Interviewer: How does a binder grip a helical surface where aromatic and aliphatic side chains lie among acidic ones? That is the problem at this site on an RNA polymerase sigma factor from Bacillales.

The target sequence, possibly a single domain: MSDHYSIRFQKVYEEYSDKVYGYLLLLTGKKEVAEDLTQETFLRVYKHIHQFNGDSQIFTWIVKIARNVAIDHLRRRRRLRFFSLDKYVIESCQPSPVEIIVKGEKTSLLYKGIKSLKLNYQEVLILRKIKEFSIKETALILGWSESKVKITTSRAMAALKKELKRRGEIIEEII

The starting minibinder, 63 residues long: LNWKDMRWARWIALQVGIRLAKGGRKKAIKYLEEQRAKLPPDKREEMVSKTLRRAAYIYRELQ

Structure prediction before any mutation:
């Protein structure tokens, strides 16, 4: 009766909860926010997993839910509560858990460069380049056409390279 | 609390909230007490407090 969906939900949580937390941490930059949004994501997964028909990979479907939860949160907070606190948001911490999730040496500088970009560029770079979703999967998560994913990825990479050059040139001039 | 502790707390909150929503208050309390006993003593108070707040939210959302 409920045992197939209960077992399926438990396996989904075990497999994907850390991956969803990591994605939400990259997107929001705050541990407590990422925790709350992960909780909300899996509550929505629980409510709707019996309706998932396999038209996509289940992880792609879960990340789409997570992205929607996060975007609603980010838009609501910017519009309602934190508009006058822009300076406070700039000082948000980027602790070691982000570095754990994003492999590689210069992850802090790369991540800071990504976070300085406009939101659409951040989203597509996180999905395509950090999480390595395909163009098709990224289109499903973002609700974009595959063409828009390709074009926006290219533009976001160019913007990132420009930003990293500016940061690197500043450091080298000091030395 | 580290992220592994928080992963566990999220799961417990989901399971407590779901049990409450299905009218199984005795089962929810029993489950929570069993999971609390598995926690290191120095983490119990904080973990249980977060779990209960989240379970209450989950219960309300499932109504």

Designer: It has to cover the greasy groups while leaving the charges with water or a partner. The starting design faces the site with its first and third helices. Every structure and binding effect we discuss is computed, not measured.

Interviewer: The first step puts glutamine in place of Glu61, in the binder's third helix. What happens?

Designer: It is predicted to be neutral, so the starting design stays. Either side chain rests against the target's Leu43, which suggests that this contact does not need the charge.

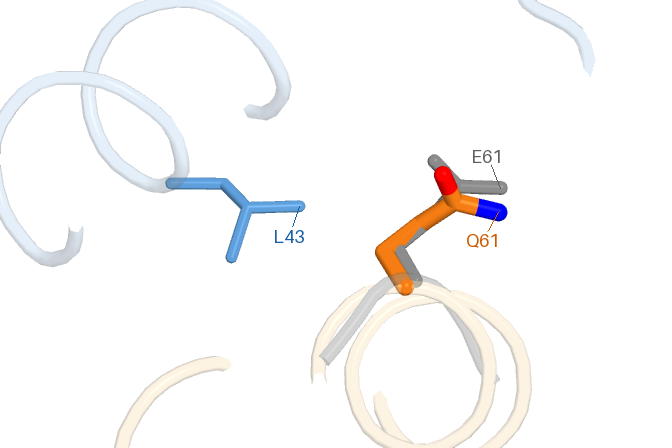
Glutamine in place of Glu61 beside target Leu43, with the old binder laid onto the new pose, the old side chain gray, the new one orange and target residues blue. Dashes in these pictures mark polar contacts in a single prediction; only those that persist from model to model count as bonds in the text.

Interviewer: What about phenylalanine in place of Ile18, valine in place of Lys22 and tyrosine in place of Leu62?

Designer: Together they are predicted to be very harmful. All three original residues lie by the target's Tyr46, Lys22 only grazing it, and Leu62 also meets target Leu43 and Lys47. Two new rings might crowd that patch, but the variant cannot be placed reliably on the target.

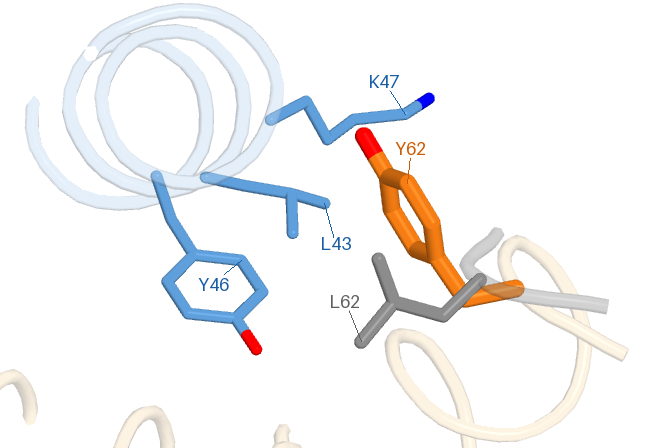
Tyrosine in place of Leu62, laid onto the earlier design's pose, with target Leu43, Tyr46 and Lys47.

Interviewer: And methionine in place of Ile18, glutamate in place of Arg54 and proline in place of Glu61?

Designer: The prediction is strongly deleterious, with no dependable binding geometry. The binder's Arg54 forms salt bridges with target Glu35 and Asp36, where glutamate would face its own charge. Proline may also disturb the third helix, though the mutations' effects cannot be separated.

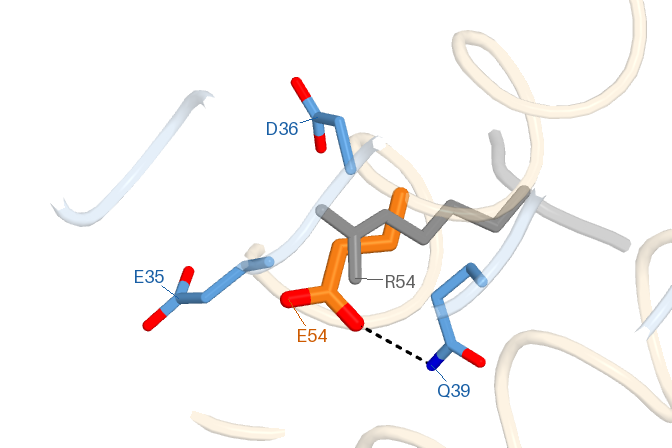
Glutamate in place of Arg54, with target Glu35, Asp36 and Gln39.

Interviewer: Suppose the first helix takes glutamine in place of Trp11, tyrosine in place of Ala13 and tryptophan in place of Ile18.

Designer: That is predicted to be severely harmful. It removes the broad ring lying against the target's Phe9, Gln10 and Tyr13, while adding bulk near target Gln39 and Tyr46. Either could spoil the fit, but the new arrangement is too uncertain to tell.

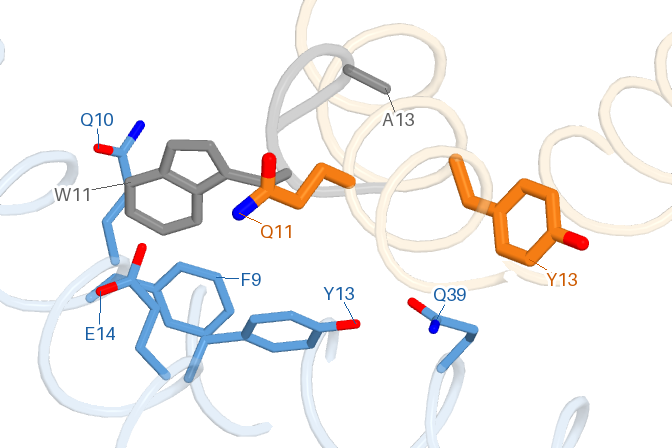
Glutamine in place of Trp11 and tyrosine in place of Ala13, with target Phe9, Gln10, Tyr13, Glu14 and Gln39.

Interviewer: What does tyrosine in place of Trp3 do?

Designer: It is predicted to be beneficial, and this becomes the best design so far. Near the start of the first helix, tryptophan simply leans on the target's Asp18. Tyrosine keeps that contact, adds a hydrogen bond to it and reaches target Tyr21. A smaller ring with a hydroxyl plausibly suits this mixed acidic and aromatic spot, even though binder Trp11 loses a backbone hydrogen bond with target Tyr13.

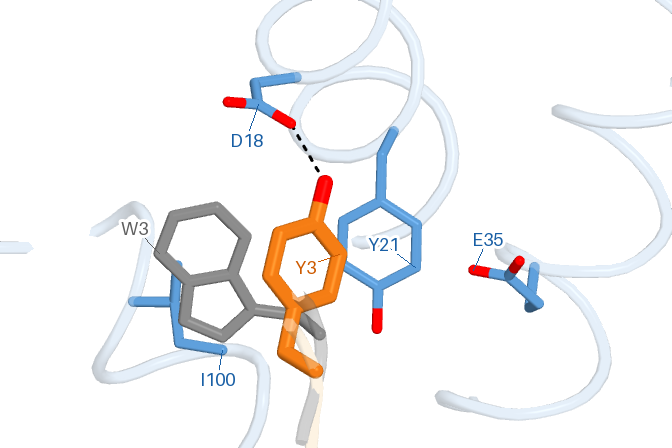
Tyrosine in place of Trp3, with target Asp18, Tyr21, Glu35 and Ile100.

Interviewer: With Tyr3 carried forward, how does asparagine in place of Arg10 fare?

Designer: It is predicted to be highly deleterious. From the first helix, arginine spans the target's Tyr13, Glu35, Thr38 and Gln39, with a hydrogen bond to Tyr13 and a salt bridge to Glu35. Asparagine touches only Gln39, so a short polar side chain seems to leave too much uncovered.

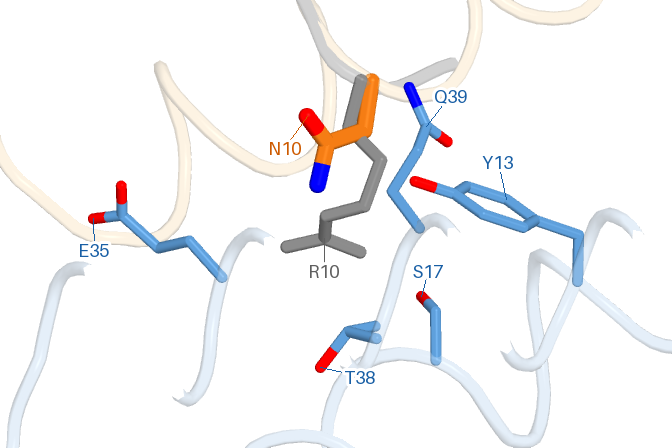
Asparagine in place of Arg10, with target Tyr13, Glu35, Thr38 and Gln39.

Interviewer: Next come tyrosine in place of Asn2, tyrosine in place of Met6 and isoleucine in place of Trp11.

Designer: This set is predicted to do great harm, and its modelled complex is unreliable. The binder's Asn2 sits in a loop without a lasting partner, while Met6 lies against target Glu35. Isoleucine probably covers less of target Phe9 and Tyr13 than Trp11 does, but that is only one candidate cause.

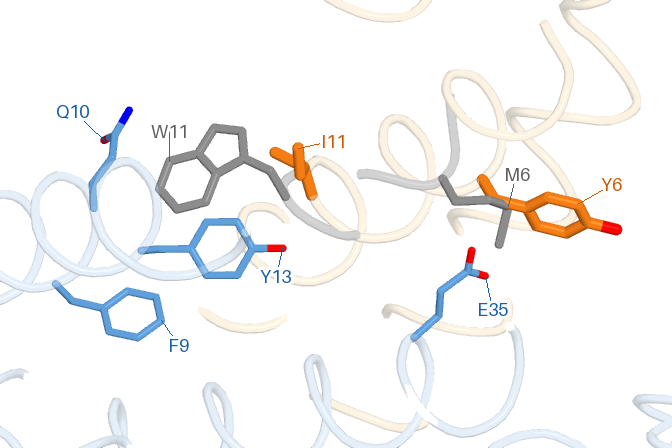
Isoleucine in place of Trp11 and tyrosine in place of Met6, with target Phe9, Gln10, Tyr13 and Glu35.

Interviewer: How about methionine in place of Leu1, lysine in place of Arg54 and lysine in place of Tyr57?

Designer: That step is predicted to be harmful. Lys54 preserves the salt bridge to target Glu35, but Lys57 loses the tyrosine's hydrogen bond to target Glu40. Position 1 stays off the interface, and binder Leu62 slips away from target Tyr46. The third helix may be seated less well.

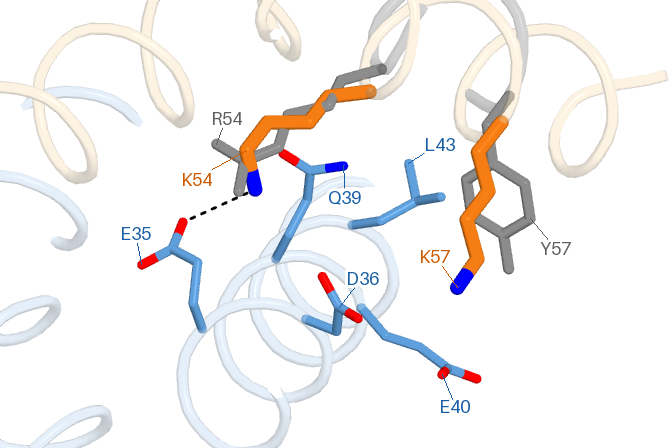
Lysine in place of both Arg54 and Tyr57, with target Glu35, Asp36, Gln39, Glu40 and Leu43.

Interviewer: What of glutamine in place of Glu61 again, now alongside Tyr3?

Designer: Again it is predicted to be neutral, and it is not kept. Glutamine still touches target Leu43. It removes a negative charge near target Glu40 but gives up a backbone hydrogen bond with target Lys47, and the two may cancel.

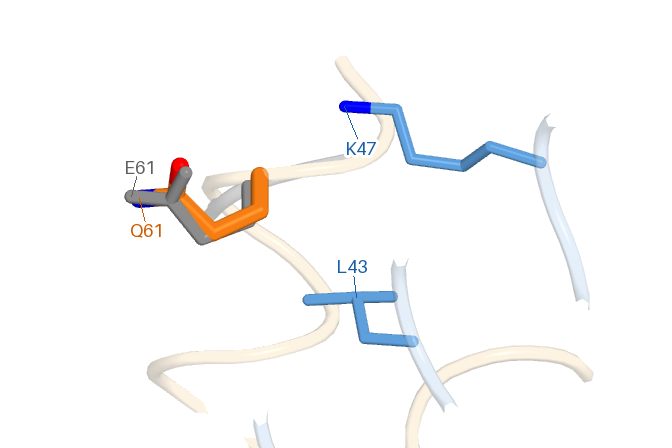
Glutamine in place of Glu61, with target Leu43 and Lys47.

Interviewer: And asparagine in place of Leu1, lysine in place of Met6 and lysine in place of Gln15?

Designer: A large deleterious effect is predicted. The binder's Met6 rests on target Glu35, and Gln15 just brushes target Phe9. Lysine beside an acid might look attractive, but without a trustworthy model of the complex, the contacts cannot explain the result.

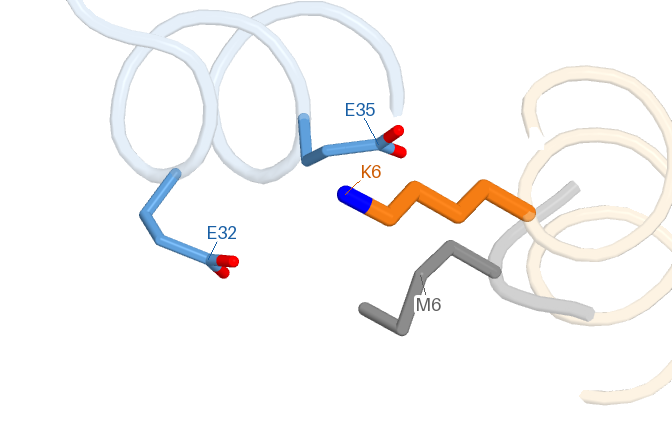
Lysine in place of Met6, with target Glu32 and Glu35.

Interviewer: Take tyrosine in place of Arg10, valine in place of Lys22 and histidine in place of Tyr57.

Designer: These are predicted to be very harmful, leaving the binder's placement unresolved. A rigid ring may not fit where the flexible Arg10 lies between target Tyr13 and Glu35. Tyr57's hydrogen bond to target Glu40 is also at stake.

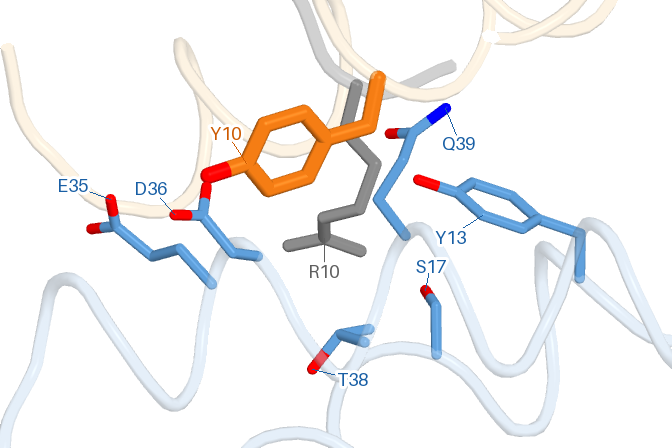
Tyrosine in place of Arg10, with target Tyr13, Glu35, Thr38 and Gln39.

Interviewer: What happens with phenylalanine in place of Gln15, in the first helix?

Designer: It is predicted to be strongly deleterious. Glutamine hardly reaches target Phe9, whereas the ring presses on both Phe9 and Gln10. Elsewhere, however, binder Arg10 loses its hold on target Tyr13, and binder Tyr3 its packing against target Asp18. The added bulk may shift the helix, gaining local contact at the expense of the wider fit.

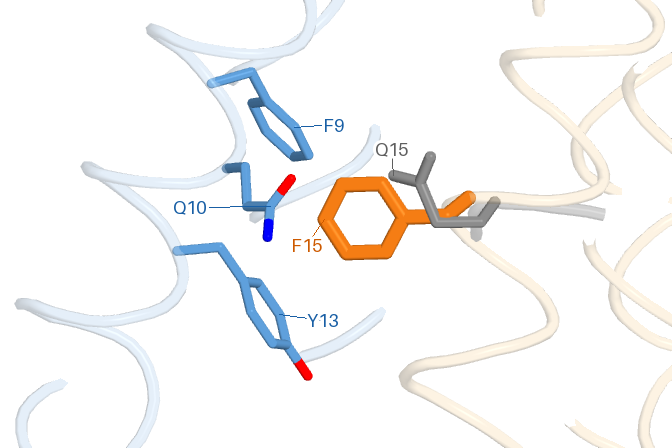
Phenylalanine in place of Gln15, with target Phe9, Gln10 and Tyr13.

Interviewer: Then asparagine in place of Met6, histidine in place of Arg10 and tryptophan in place of Leu62?

Designer: The combination is predicted to be severely harmful. It shortens two side chains that meet target Glu35 and enlarges one beside target Leu43 and Lys47. No convincing complex emerges, so the cause stays open.

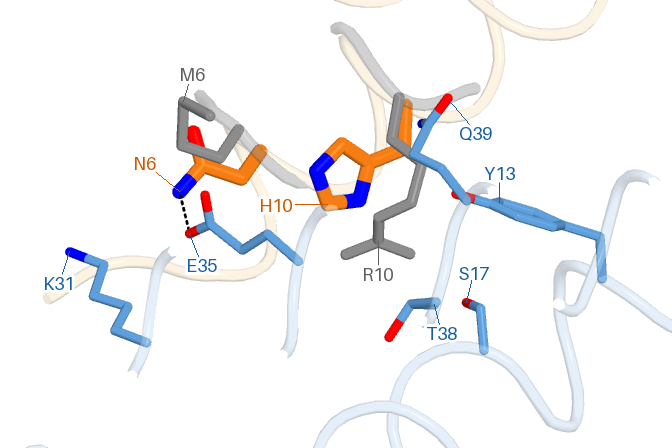
Histidine in place of Arg10 and asparagine in place of Met6, with target Tyr13, Lys31, Glu35, Thr38 and Gln39.

Interviewer: How does glutamate in place of Arg7 turn out?

Designer: It is predicted to be harmless but no real help, so Arg7 stays. This first-helix position trades a salt bridge with target Asp18 for a like charge nearby, yet gains a backbone hydrogen bond with target Tyr13. Binder Leu14 also reaches target Phe9, and Arg54 bonds to target Gln39, which may compensate.

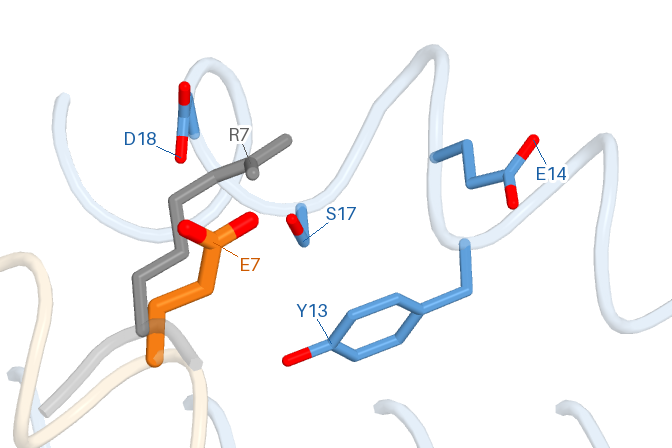
Glutamate in place of Arg7, with target Tyr13, Glu14, Ser17 and Asp18.

Interviewer: And lysine in place of Arg7, valine in place of Arg10 and phenylalanine in place of Arg54?

Designer: They are predicted to be highly deleterious, and the docking is uncertain. Lysine keeps a positive charge for target Asp18, but both arginines that pair with target Glu35 disappear. No single mutation can take the blame.

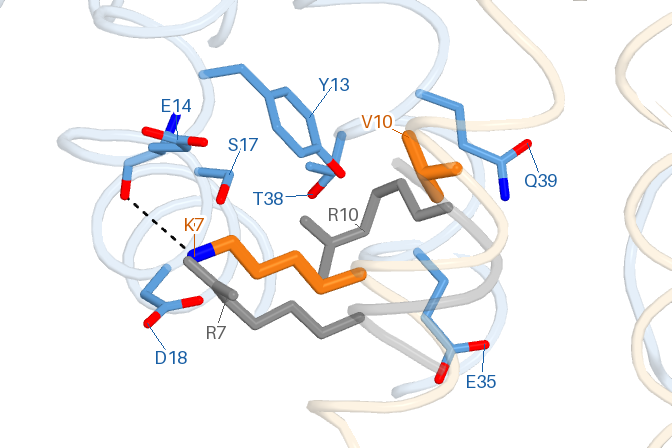
Valine in place of Arg10 and lysine in place of Arg7, with target Tyr13, Asp18, Glu35 and Gln39.

Interviewer: What about tyrosine in place of Leu1?

Designer: It is predicted to be deleterious. Neither residue at this loop position holds on to the target. Contacts shift elsewhere, with binder Arg10 losing its packing on target Tyr13 and Arg7 gaining some, but they offer no clear explanation.

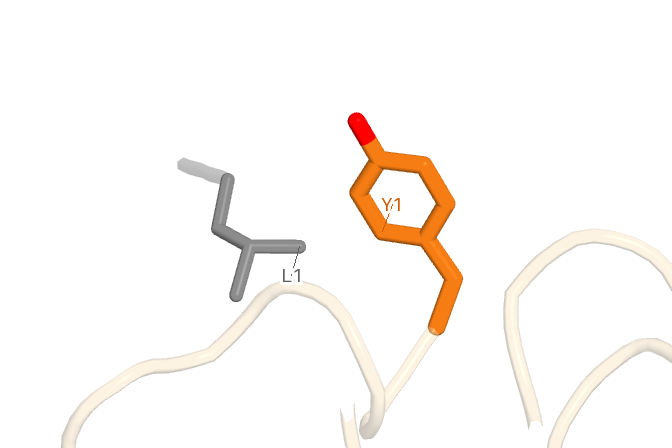
Tyrosine in place of Leu1, with the old binder laid onto the new pose and no target residue near enough to draw.

Interviewer: Now valine in place of Ala9, isoleucine in place of Arg10 and glutamine in place of Glu61?

Designer: This step is predicted to be strongly beneficial, and all three mutations join Tyr3 in the best design so far. Ile10 lies against the target's Tyr13, Glu35 and Gln39 without arginine's polar bonds. Val9 has no steady partner on the target, and Gln61 stays on target Leu43. Binder Arg54 exchanges its salt bridge to target Glu35 for a hydrogen bond to Gln39, while Tyr3 and Tyr57 lose their hydrogen bonds to target Asp18 and Glu40.

Isoleucine may offer a nonpolar fit that asparagine cannot, without the cost of burying a charge. Glutamine at 61 is predicted to be neutral alone, but nothing isolates Val9 or Ile10, so the credit belongs to the set.

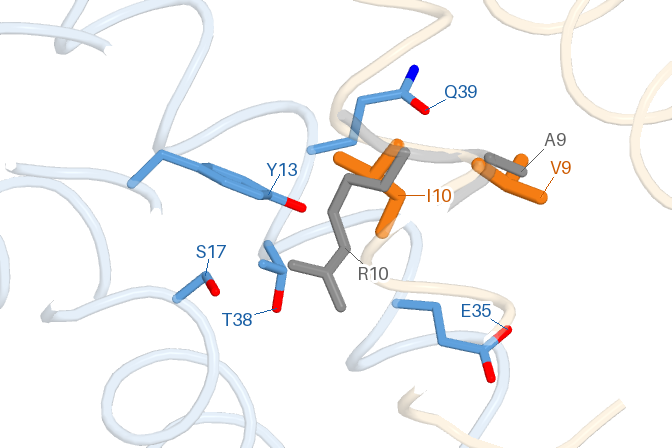
Isoleucine in place of Arg10 and valine in place of Ala9, with target Tyr13, Ser17, Glu35, Thr38 and Gln39.

Interviewer: From there, what of proline in place of Arg54, lysine in place of Tyr57 and phenylalanine in place of Leu62?

Designer: That is predicted to be very harmful. Proline loses arginine's salt bridge to target Asp36 and hydrogen bond to Gln39, and may bend the third helix. Lys57, like the tyrosine, only skims the target. Phe62 adds contact with target Tyr46, apparently without making up the loss.

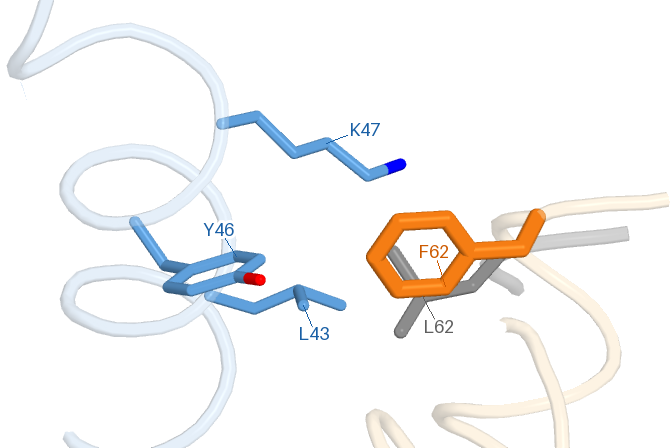
Phenylalanine in place of Leu62, with target Leu43, Tyr46 and Lys47.

Interviewer: Which design ranks highest overall?

Designer: The one carrying Tyr3, Val9, Ile10 and Gln61. It is predicted to be far better than the start, and its interface is modelled with confidence.

Its sequence is: LNYKDMRWVIWIALQVGIRLAKGGRKKAIKYLEEQRAKLPPDKREEMVSKTLRRAAYIYRQLQ

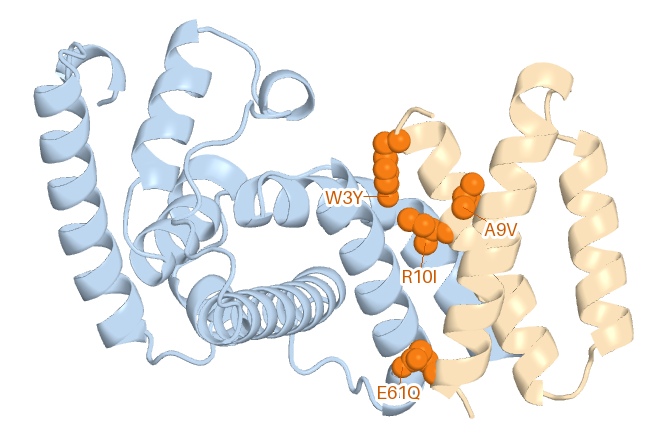
The whole final complex, with the target pale blue, the binder pale orange and the side chains that differ from the start as orange spheres.

Interviewer: So what does this target want from a binder?

Designer: The predictions favor a largely nonpolar face on the first helix. Tyrosine at 3 meets target Asp18 and Tyr21 and hydrogen-bonds to the backbone of Ser17. Isoleucine at 10, in company with Val9 and Gln61, covers target Tyr13, Glu35 and Gln39. The binder's Met6 also rests on Glu35, while its Trp11, Leu14 and Ile18 cover the target's Phe9, Tyr13, Phe42, Leu43 and Tyr46, although none of those four binder residues is changed alone.

On the third helix, they favor keeping arginine at 54 for target Asp36 and Gln39, and leucine at 62 for target Leu43 and Lys47. Charge seems less important at binder positions 7 and 61. They argue against asparagine at 10, phenylalanine at 15 and tyrosine at 1. Less certainly, since these come only in combinations, they disfavor rings at 10, 18 or 62, replacing Met6 or Trp11, and proline in the third helix.